# Residue by residue: a nanobody against ribosomal protein mL49

The target is the large ribosomal subunit protein mL49 from Cypriniformes.

Target sequence: MNYIVTPPSLPYMIRRSRMHNVPVYSDIKHGNQHSTLLRKVEGDIWALNKDVKEFLLGLLGKEPPTQVNEVTGTIRIKGQFDKELKDWLLKKGF

Starting nanobody, with both chains numbered sequentially from their first residue: DVQLVESGGGSVQAGGSLRLSCAASGRDFFIVSMAWFRQAPGKEREFVVAIEIVTRSTSYADSVKGRFTISVDNAKDTVYLQMNSLKPEDTAVYYCAALILLVRTGGKKKYWGLGTQVTVSS

This is the structural model for those sequences.
Amino acid sequence: MNYIVTPPSLPYMIRRSRMHNVPVYSDIKHGNQHSTLLRKVEGDIWALNKDVKEFLLGLLGKEPPTQVNEVTGTIRIKGQFDKELKDWLLKKGF
Amino acid sequence: DVQLVESGGGSVQAGGSLRLSCAASGRDFFIVSMAWFRQAPGKEREFVVAIEIVTRSTSYADSVKGRFTISVDNAKDTVYLQMNSLKPEDTAVYYCAALILLVRTGGKKKYWGLGTQVTVSS
Repeated sequence: MNYIVTPPSLPYMIRRSRMHNVPVYSDIKHGNQHSTLLRKVEGDIWALNKDVKEFLLGLLGKEPPTQVNEVTGTIRIKGQFDKELKDWLLKKGF
Repeated sequence: DVQLVESGGGSVQAGGSLRLSCAASGRDFFIVSMAWFRQAPGKEREFVVAIEIVTRSTSYADSVKGRFTISVDNAKDTVYLQMNSLKPEDTAVYYCAALILLVRTGGKKKYWGLGTQVTVSS
């Protein structure tokens, strides 16, 4: 059985960090405001944002708020979903 | 596709304990929710407990509250049912059910296990 997966055919790409990790991070602002940060997004970041919201809607039953920064290539998601989003990105082939 | 496998069933005397497991296996899925149902001979299948995996929100049938506890091991895609203070009326086939989000299609689908027998003797 062949376990090698072809790269995803999507309008965006997420580059691994220099340590070869999926660049998804947990963040806390003002001591208690958890968020999840996706970094190093290339291509259509709004398509990724849409796919992230659809995934989380399916998993949680509601869409968490997100903020897109097109300049830095980042998406910030309200809430702590770093584990779920890393696993989801890996399963998509990133 | 996804398969659910229950384990941990068996025979025990009243007042005893059992721990059931439900393991999900397959490719590229997330468990949205998981539930246990049971069916005694000659009776309709009844709800026992459900859990929403990410939020850990739980719902128990009144008949098992305080005696049964559901827990999750996400690393193993496995849900456990700790059954304490067992009574003869808990005798049934216990079925695991899961609502699964399939990554490739984006769809949600319900899956059922084949069941595991629990027998509680007085």

Every structure and every verdict on binding below was computed, not measured at the bench.

## CDR1 and CDR3 beside K91 and G58

Round 1 combined two mutations in the starting nanobody, D28→L in CDR1 and K108→H in CDR3. The pair is predicted to bind worse, so the starting design remained the working design. D28 had only grazed the target's K91, while the side chain of K108 had hydrogen-bonded to the backbone of the target's G58. The model could not place the double mutant reliably, so its new contacts are unknown. One likely factor is charge: leucine cannot offer the negative charge that D28 held near the positive K91.

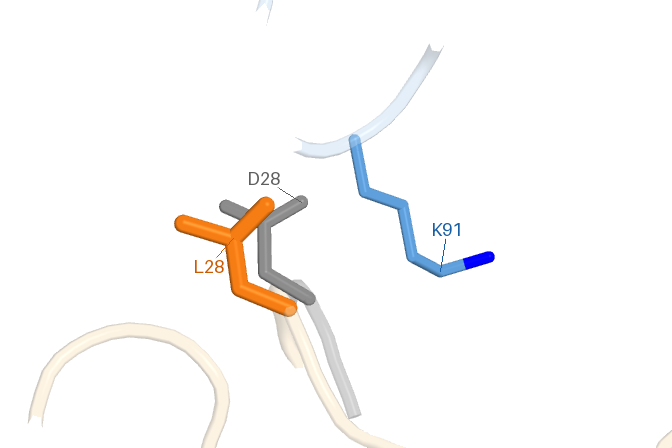
D28→L beside the target's K91, with the variant laid onto the earlier design's pose; the old side chain is gray, the new one orange and the target blue. Only one of the repeated predictions is pictured each time, with dashes for its possible hydrogen bonds; only those that persist from model to model count as bonds in the text.

Round 2 kept D28→L but paired it with V103→Y in CDR3. Computed binding went down, and the working design did not change. V103 had packed against the target's K91, the same residue that D28 touched lightly. No trustworthy placement came out for either new side chain. Tyrosine is much bulkier than valine, and may not have fitted the space V103 filled, but the loss of D28 could equally be to blame.

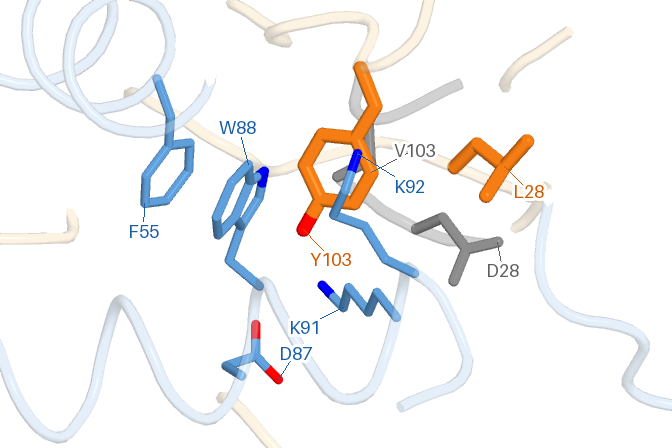
V103→Y and D28→L, shown with the target's F55, D87, W88, K91 and K92.

Round 3 joined D28→V to K108→M. This pair too is predicted to be deleterious, and it was set aside. The working design still had the K108 side chain bonded to the backbone of the target's G58. Methionine is similarly long but has no charge and cannot make that kind of hydrogen bond, which probably contributed. Since D28 changed as well, the share of each mutation stays open, and the variant's own contacts could not be modelled with confidence.

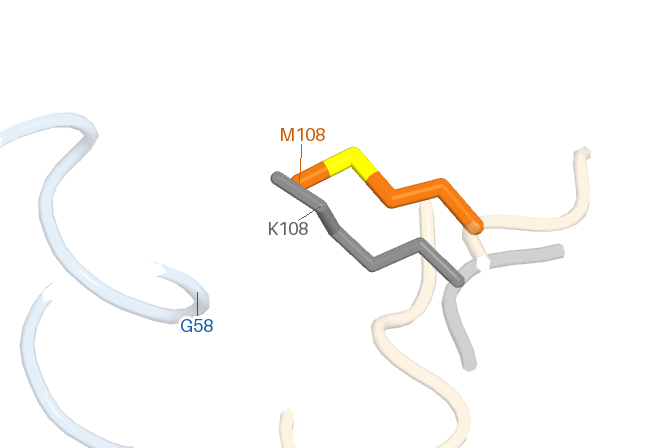
K108→M near the target's G58, with the variant laid onto the earlier design's pose.

Round 4 changed two neighbours in CDR1, D28→S and F29→R. The variant is predicted to bind worse, and the working design stood. Both original residues had made only slight contact with the target's K91. The swap removed a negative charge and added a positive one close to a lysine, so repulsion is a reasonable inference. It remains an inference, because the model gave no dependable position for the new side chains.

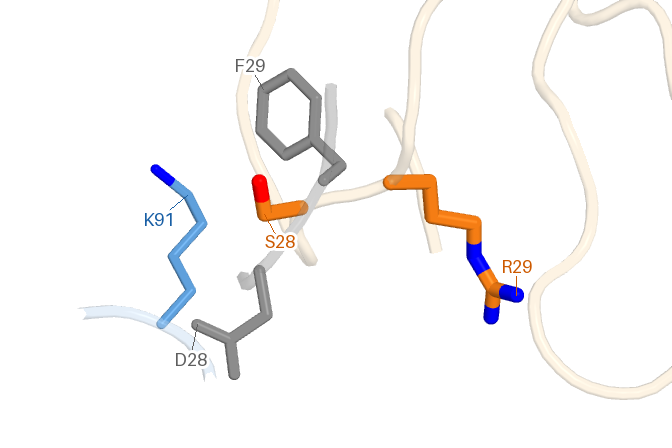
D28→S and F29→R beside the target's K91, with the variant laid onto the earlier design's pose.

## The hydrophobic contacts of F30, V54 and L101

Round 5 tested F30→L in CDR1 together with V54→H in CDR2. Computed binding fell, and neither mutation was kept. F30 had lain against the target's F55, D87, W88 and K91, and V54 against its L59 and L60. Where the replacements would sit is uncertain. Histidine is more polar than valine, a poor match for two leucines, and that may explain part of the loss; the effect of leucine at position 30 cannot be separated from it.

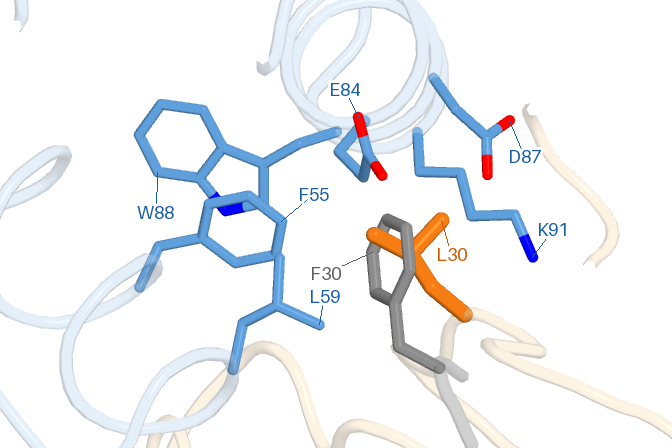
F30→L, shown with the target's F55, L59, E84, D87, W88 and K91.

Round 6 brought in D28→N and L101→R, the second in CDR3. The pair is predicted to be deleterious, leaving the working design as it was. L101 had packed on the target's F55 and G58. Arginine puts a positive charge where a greasy side chain had met an aromatic ring, which is a plausible cause. D28→N also removed a negative charge near K91, though, and the resulting contacts could not be read.

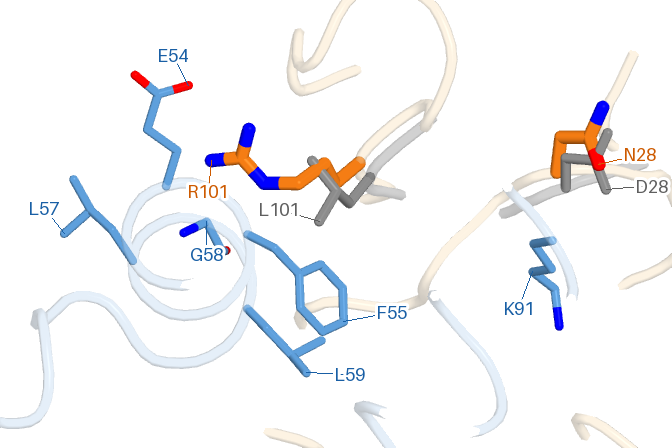
L101→R and D28→N, shown with the target's E54, F55, L57, G58, L59 and K91, with the variant laid onto the earlier design's pose.

## CDR1 and CDR3 from F55 to K92

Round 7 paired F30→M in CDR1 with G106→F in CDR3. This variant is predicted to bind better than the starting design, and both mutations were carried forward. M30 still packed on the target's F55, D87 and K91, but exchanged W88 for E84. G106 had made no steady contact, whereas F106 covered the target's D51, E54, F55 and W88. The backbone of F29 also gained a hydrogen bond to K91, and V103 gained both packing on W88 and a backbone hydrogen bond to it. The added aromatic surface of F106 probably helped, although the two mutations were not tested apart.

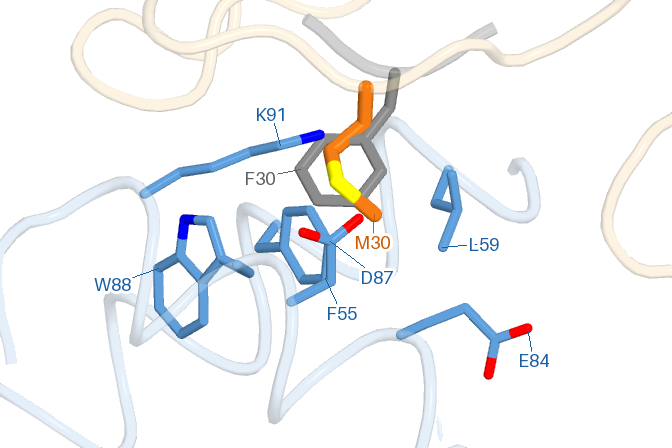
F30→M, shown with the target's F55, L59, E84, D87, W88 and K91.

Round 8 added I53→W in CDR2 and R104→Y in CDR3. Predicted binding improved again, so the working design now held M30, W53, Y104 and F106. Position 53 had no steady target contact before or after. At position 104, arginine had packed on the target's K92; tyrosine kept that contact, added P7, P8 and L10, and formed a side-chain hydrogen bond to the backbone of K92. Replacing a positive charge beside a lysine with an aromatic ring that can rest on prolines is a sensible explanation, but W53 came along too and its part is unknown.

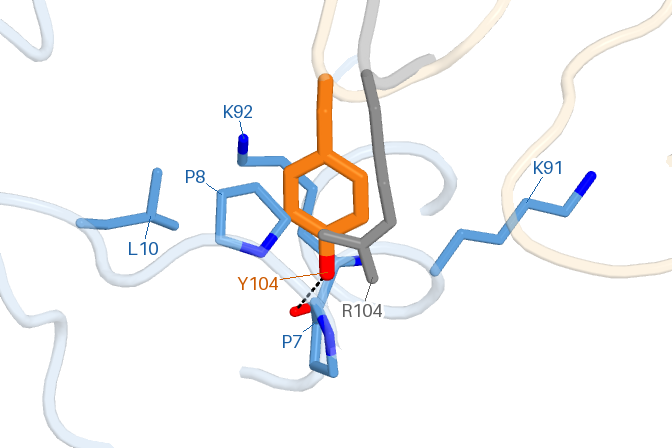
R104→Y, shown with the target's P7, P8, L10, K91 and K92.

Round 9 introduced I31→L in CDR1 and Y104→H in CDR3. The result is predicted to bind far worse, and the working design was retained. I31 had made only a passing contact with the target's L59. Y104 had much more to lose: its packing on P7, P8, L10 and K92, and its hydrogen bond to the K92 backbone. Histidine is smaller and more polar, so it may have covered the prolines less well, though no reliable pose shows what it did instead.

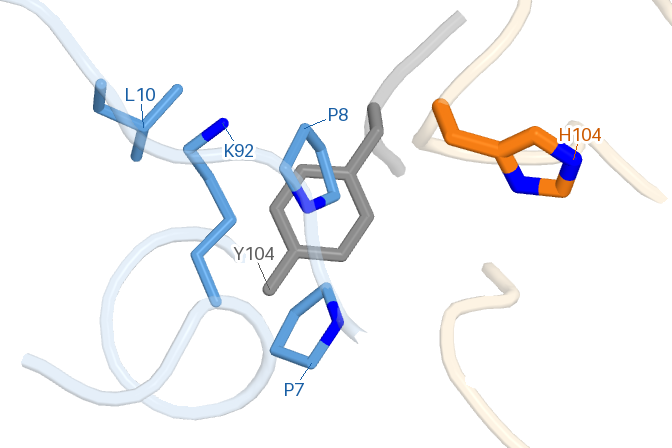
Y104→H near the target's P7, P8, L10 and K92, with the variant laid onto the earlier design's pose.

Round 10 made Y104→R and F106→G, returning both CDR3 positions to their starting residues while M30 and W53 stayed. Computed binding dropped sharply, and the reversions were rejected. In the working design Y104 served the proline and K92 side, while F106 packed on the target's D51, E54, F55 and W88. Losing two aromatic side chains at once is the likeliest reason. The round does not show which one mattered more, and the new arrangement was not modelled with confidence.

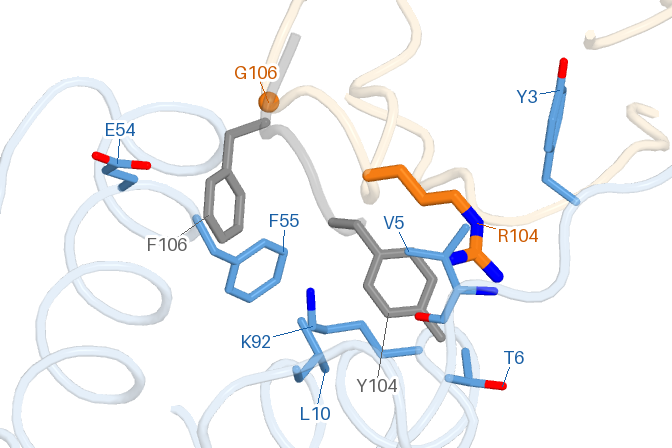
Y104→R and F106→G, shown with the target's Y3, V5, T6, L10, E54, F55 and K92.

## CDR2 and CDR3, at and away from the contact surface

Round 11 put lysine at two positions, E52→K in CDR2 and L99→K in CDR3. The pair is predicted to be beneficial, and both lysines joined the working design. Neither position had a steady target contact before the change, and neither gained one. The contacts therefore do not explain the improvement, and it cannot be assigned to either lysine.

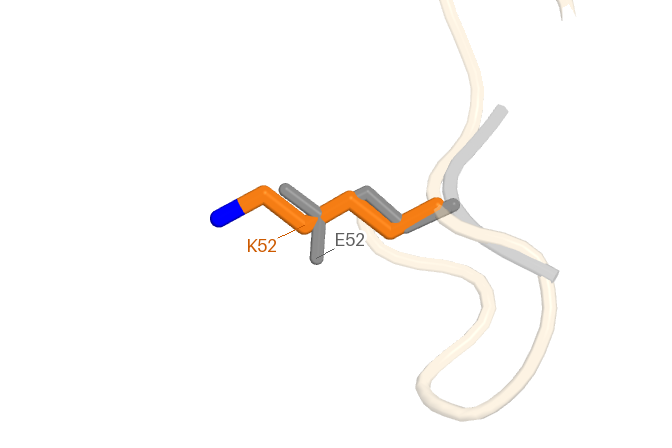
E52→K, with no target residue close enough to be drawn.

Round 12 combined V54→K in CDR2 with Y104→G in CDR3. This variant is predicted to bind far worse, so V54 and Y104 stayed. V54 had been packing on the target's L59, L60 and E84, and Y104 on its P7, P8 and K92, with the side-chain hydrogen bond to the K92 backbone. Glycine has no side chain with which to replace any of the tyrosine's contacts, which probably cost a good deal. The charged lysine among leucines may have hurt as well, but the variant's pose was too uncertain to tell.

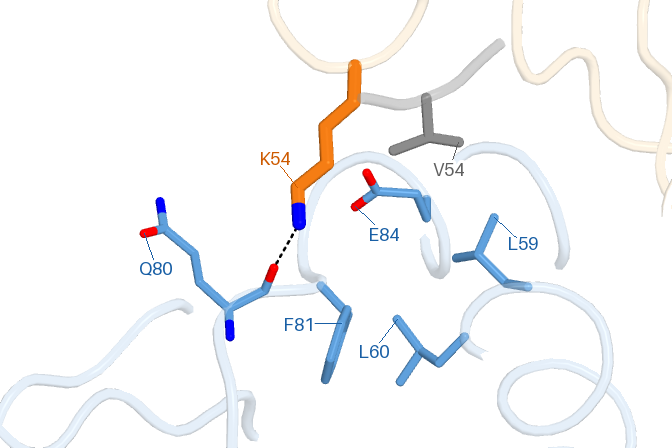
V54→K, shown with the target's L59, L60, Q80, F81 and E84.

Round 13 tried M34→A in CDR1 with F106→P in CDR3. Again computed binding went down by a wide margin, and the working design was unchanged. M34 had no steady contact with the target, while F106 packed on D51, E54, F55 and W88. Proline is smaller and lacks an aromatic ring, so a loss of packing there is the simplest inference. A contribution from M34→A cannot be excluded, since the interface of the variant was not resolved.

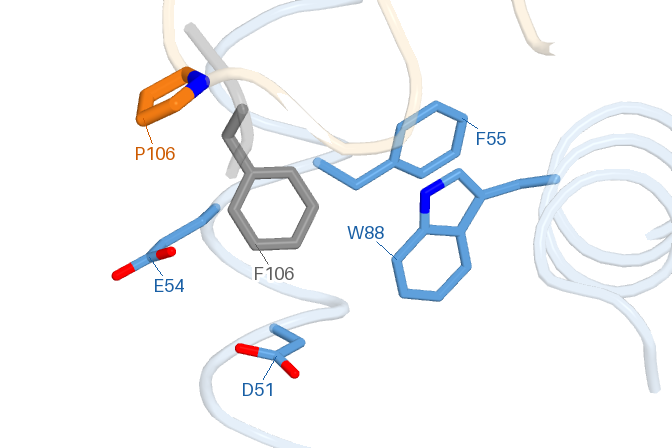
F106→P, shown with the target's D51, E54, F55 and W88.

## CDR1 and CDR3 around L59 and W88

Round 14 altered adjacent CDR1 residues, F29→S and M30→F, the latter restoring the starting residue. The pair is predicted to be strongly deleterious, and M30 and F29 were kept. This time the model did show the contacts. The backbone hydrogen bond from position 29 to the target's K91 survived, and F30 still packed on F55, D87, W88 and K91, losing only L59. V103, meanwhile, gained packing on K91 but lost it on W88. These are modest shifts, and they do not account for so large a fall.

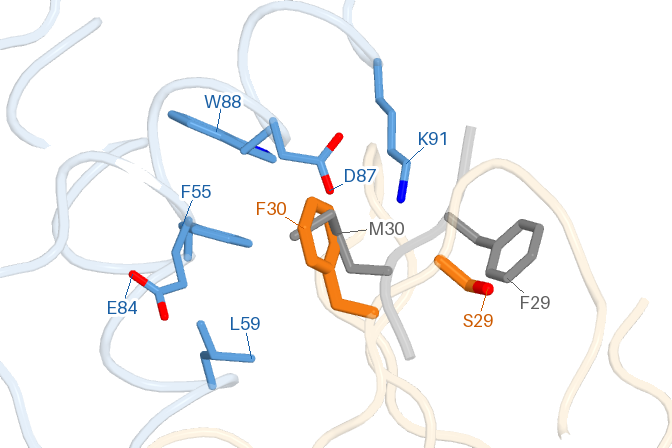
M30→F and F29→S, shown with the target's F55, L59, E84, D87, W88 and K91.

Round 15 exchanged V32→I in CDR1 and L101→I in CDR3. The variant is predicted to bind better, and both isoleucines entered the working design. Their own contacts did not change: position 32 still packed on the target's L59, and position 101 on F55, G58 and L59. Nearby, M30 gained packing on E84 and V103 on K91. Both mutations kept the surface hydrophobic, which suits L59 and F55, but which of them helped is not known.

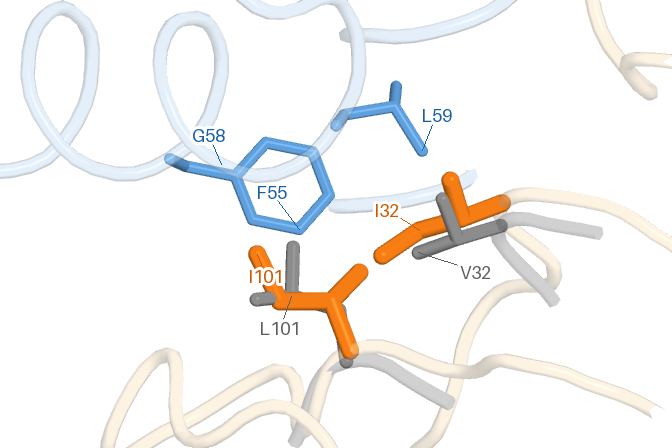
L101→I and V32→I, shown with the target's F55, G58 and L59.

Round 16 tested M30→R in CDR1 with V103→A in CDR3. It is predicted to bind far worse, and the working design stood. M30 had packed on the target's F55, L59, E84, D87, W88 and K91; V103 had packed on W88, K91 and K92 and hydrogen-bonded to W88 through its backbone. Alanine is smaller than valine and offers less surface for packing, one possible cause. Arginine's effect is harder to judge, because both acids and lysines lie nearby and no trusted pose was obtained.

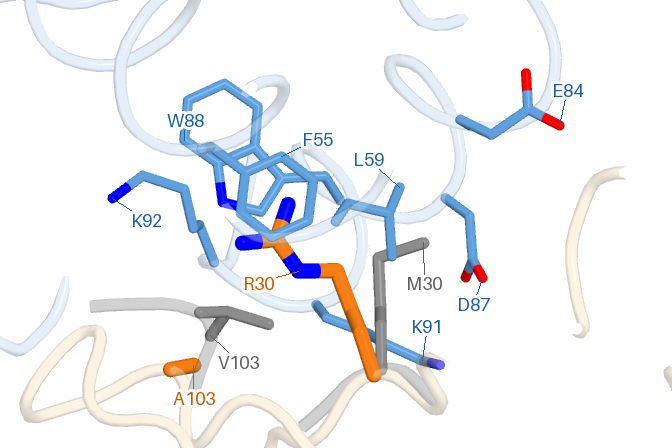
M30→R and V103→A, shown with the target's F55, L59, E84, D87, W88, K91 and K92, with the variant laid onto the earlier design's pose.

## The final design

The best design overall was the one from round 15, carrying V32→I, F30→M, E52→K, I53→W, L99→K, L101→I, R104→Y and G106→F. It is predicted to bind far better than the starting nanobody, with a confidently modelled interface.

Final nanobody: DVQLVESGGGSVQAGGSLRLSCAASGRDFMIISMAWFRQAPGKEREFVVAIKWVTRSTSYADSVKGRFTISVDNAKDTVYLQMNSLKPEDTAVYYCAAKIILVYTFGKKKYWGLGTQVTVSS

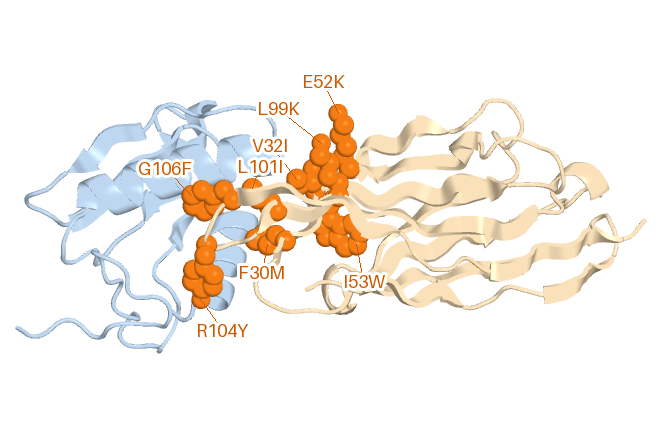
The whole final complex, with the target in pale blue, the nanobody in pale orange and the side chains that differ from the start as orange spheres.

## What this target wants from a binder

The predictions favor a mostly hydrophobic nanobody surface laid over the target's F55, L59 and W88, with CDR3 reaching to P7, P8 and K92.

In CDR3, they favor large aromatic side chains at two positions. Tyrosine at 104 packs on the prolines and bonds to the K92 backbone; arginine, histidine and glycine there all came with large predicted losses. Phenylalanine at 106 packs on D51, E54, F55 and W88, and glycine and proline fared just as badly. Each of those losses involved a second mutation, so the pattern is suggestive rather than proven. Position 101 suits leucine or isoleucine, not arginine, and position 103 a mid-sized valine, since tyrosine and alanine both appeared in weaker predicted variants.

In CDR1, methionine at 30 and isoleucine at 32 belong to the best prediction. In CDR2, valine at 54 fits against L59 and L60, where histidine and lysine are best avoided. D28 and K108 are safest left alone: every variant that changed them was predicted to be worse, though never through one mutation alone.

Positions 52, 53 and 99 lie outside the steady contacts. Lysine, tryptophan and lysine there accompanied predicted gains, but the contacts give no reason, so they are weaker guides for a new design than the residues that touch the target.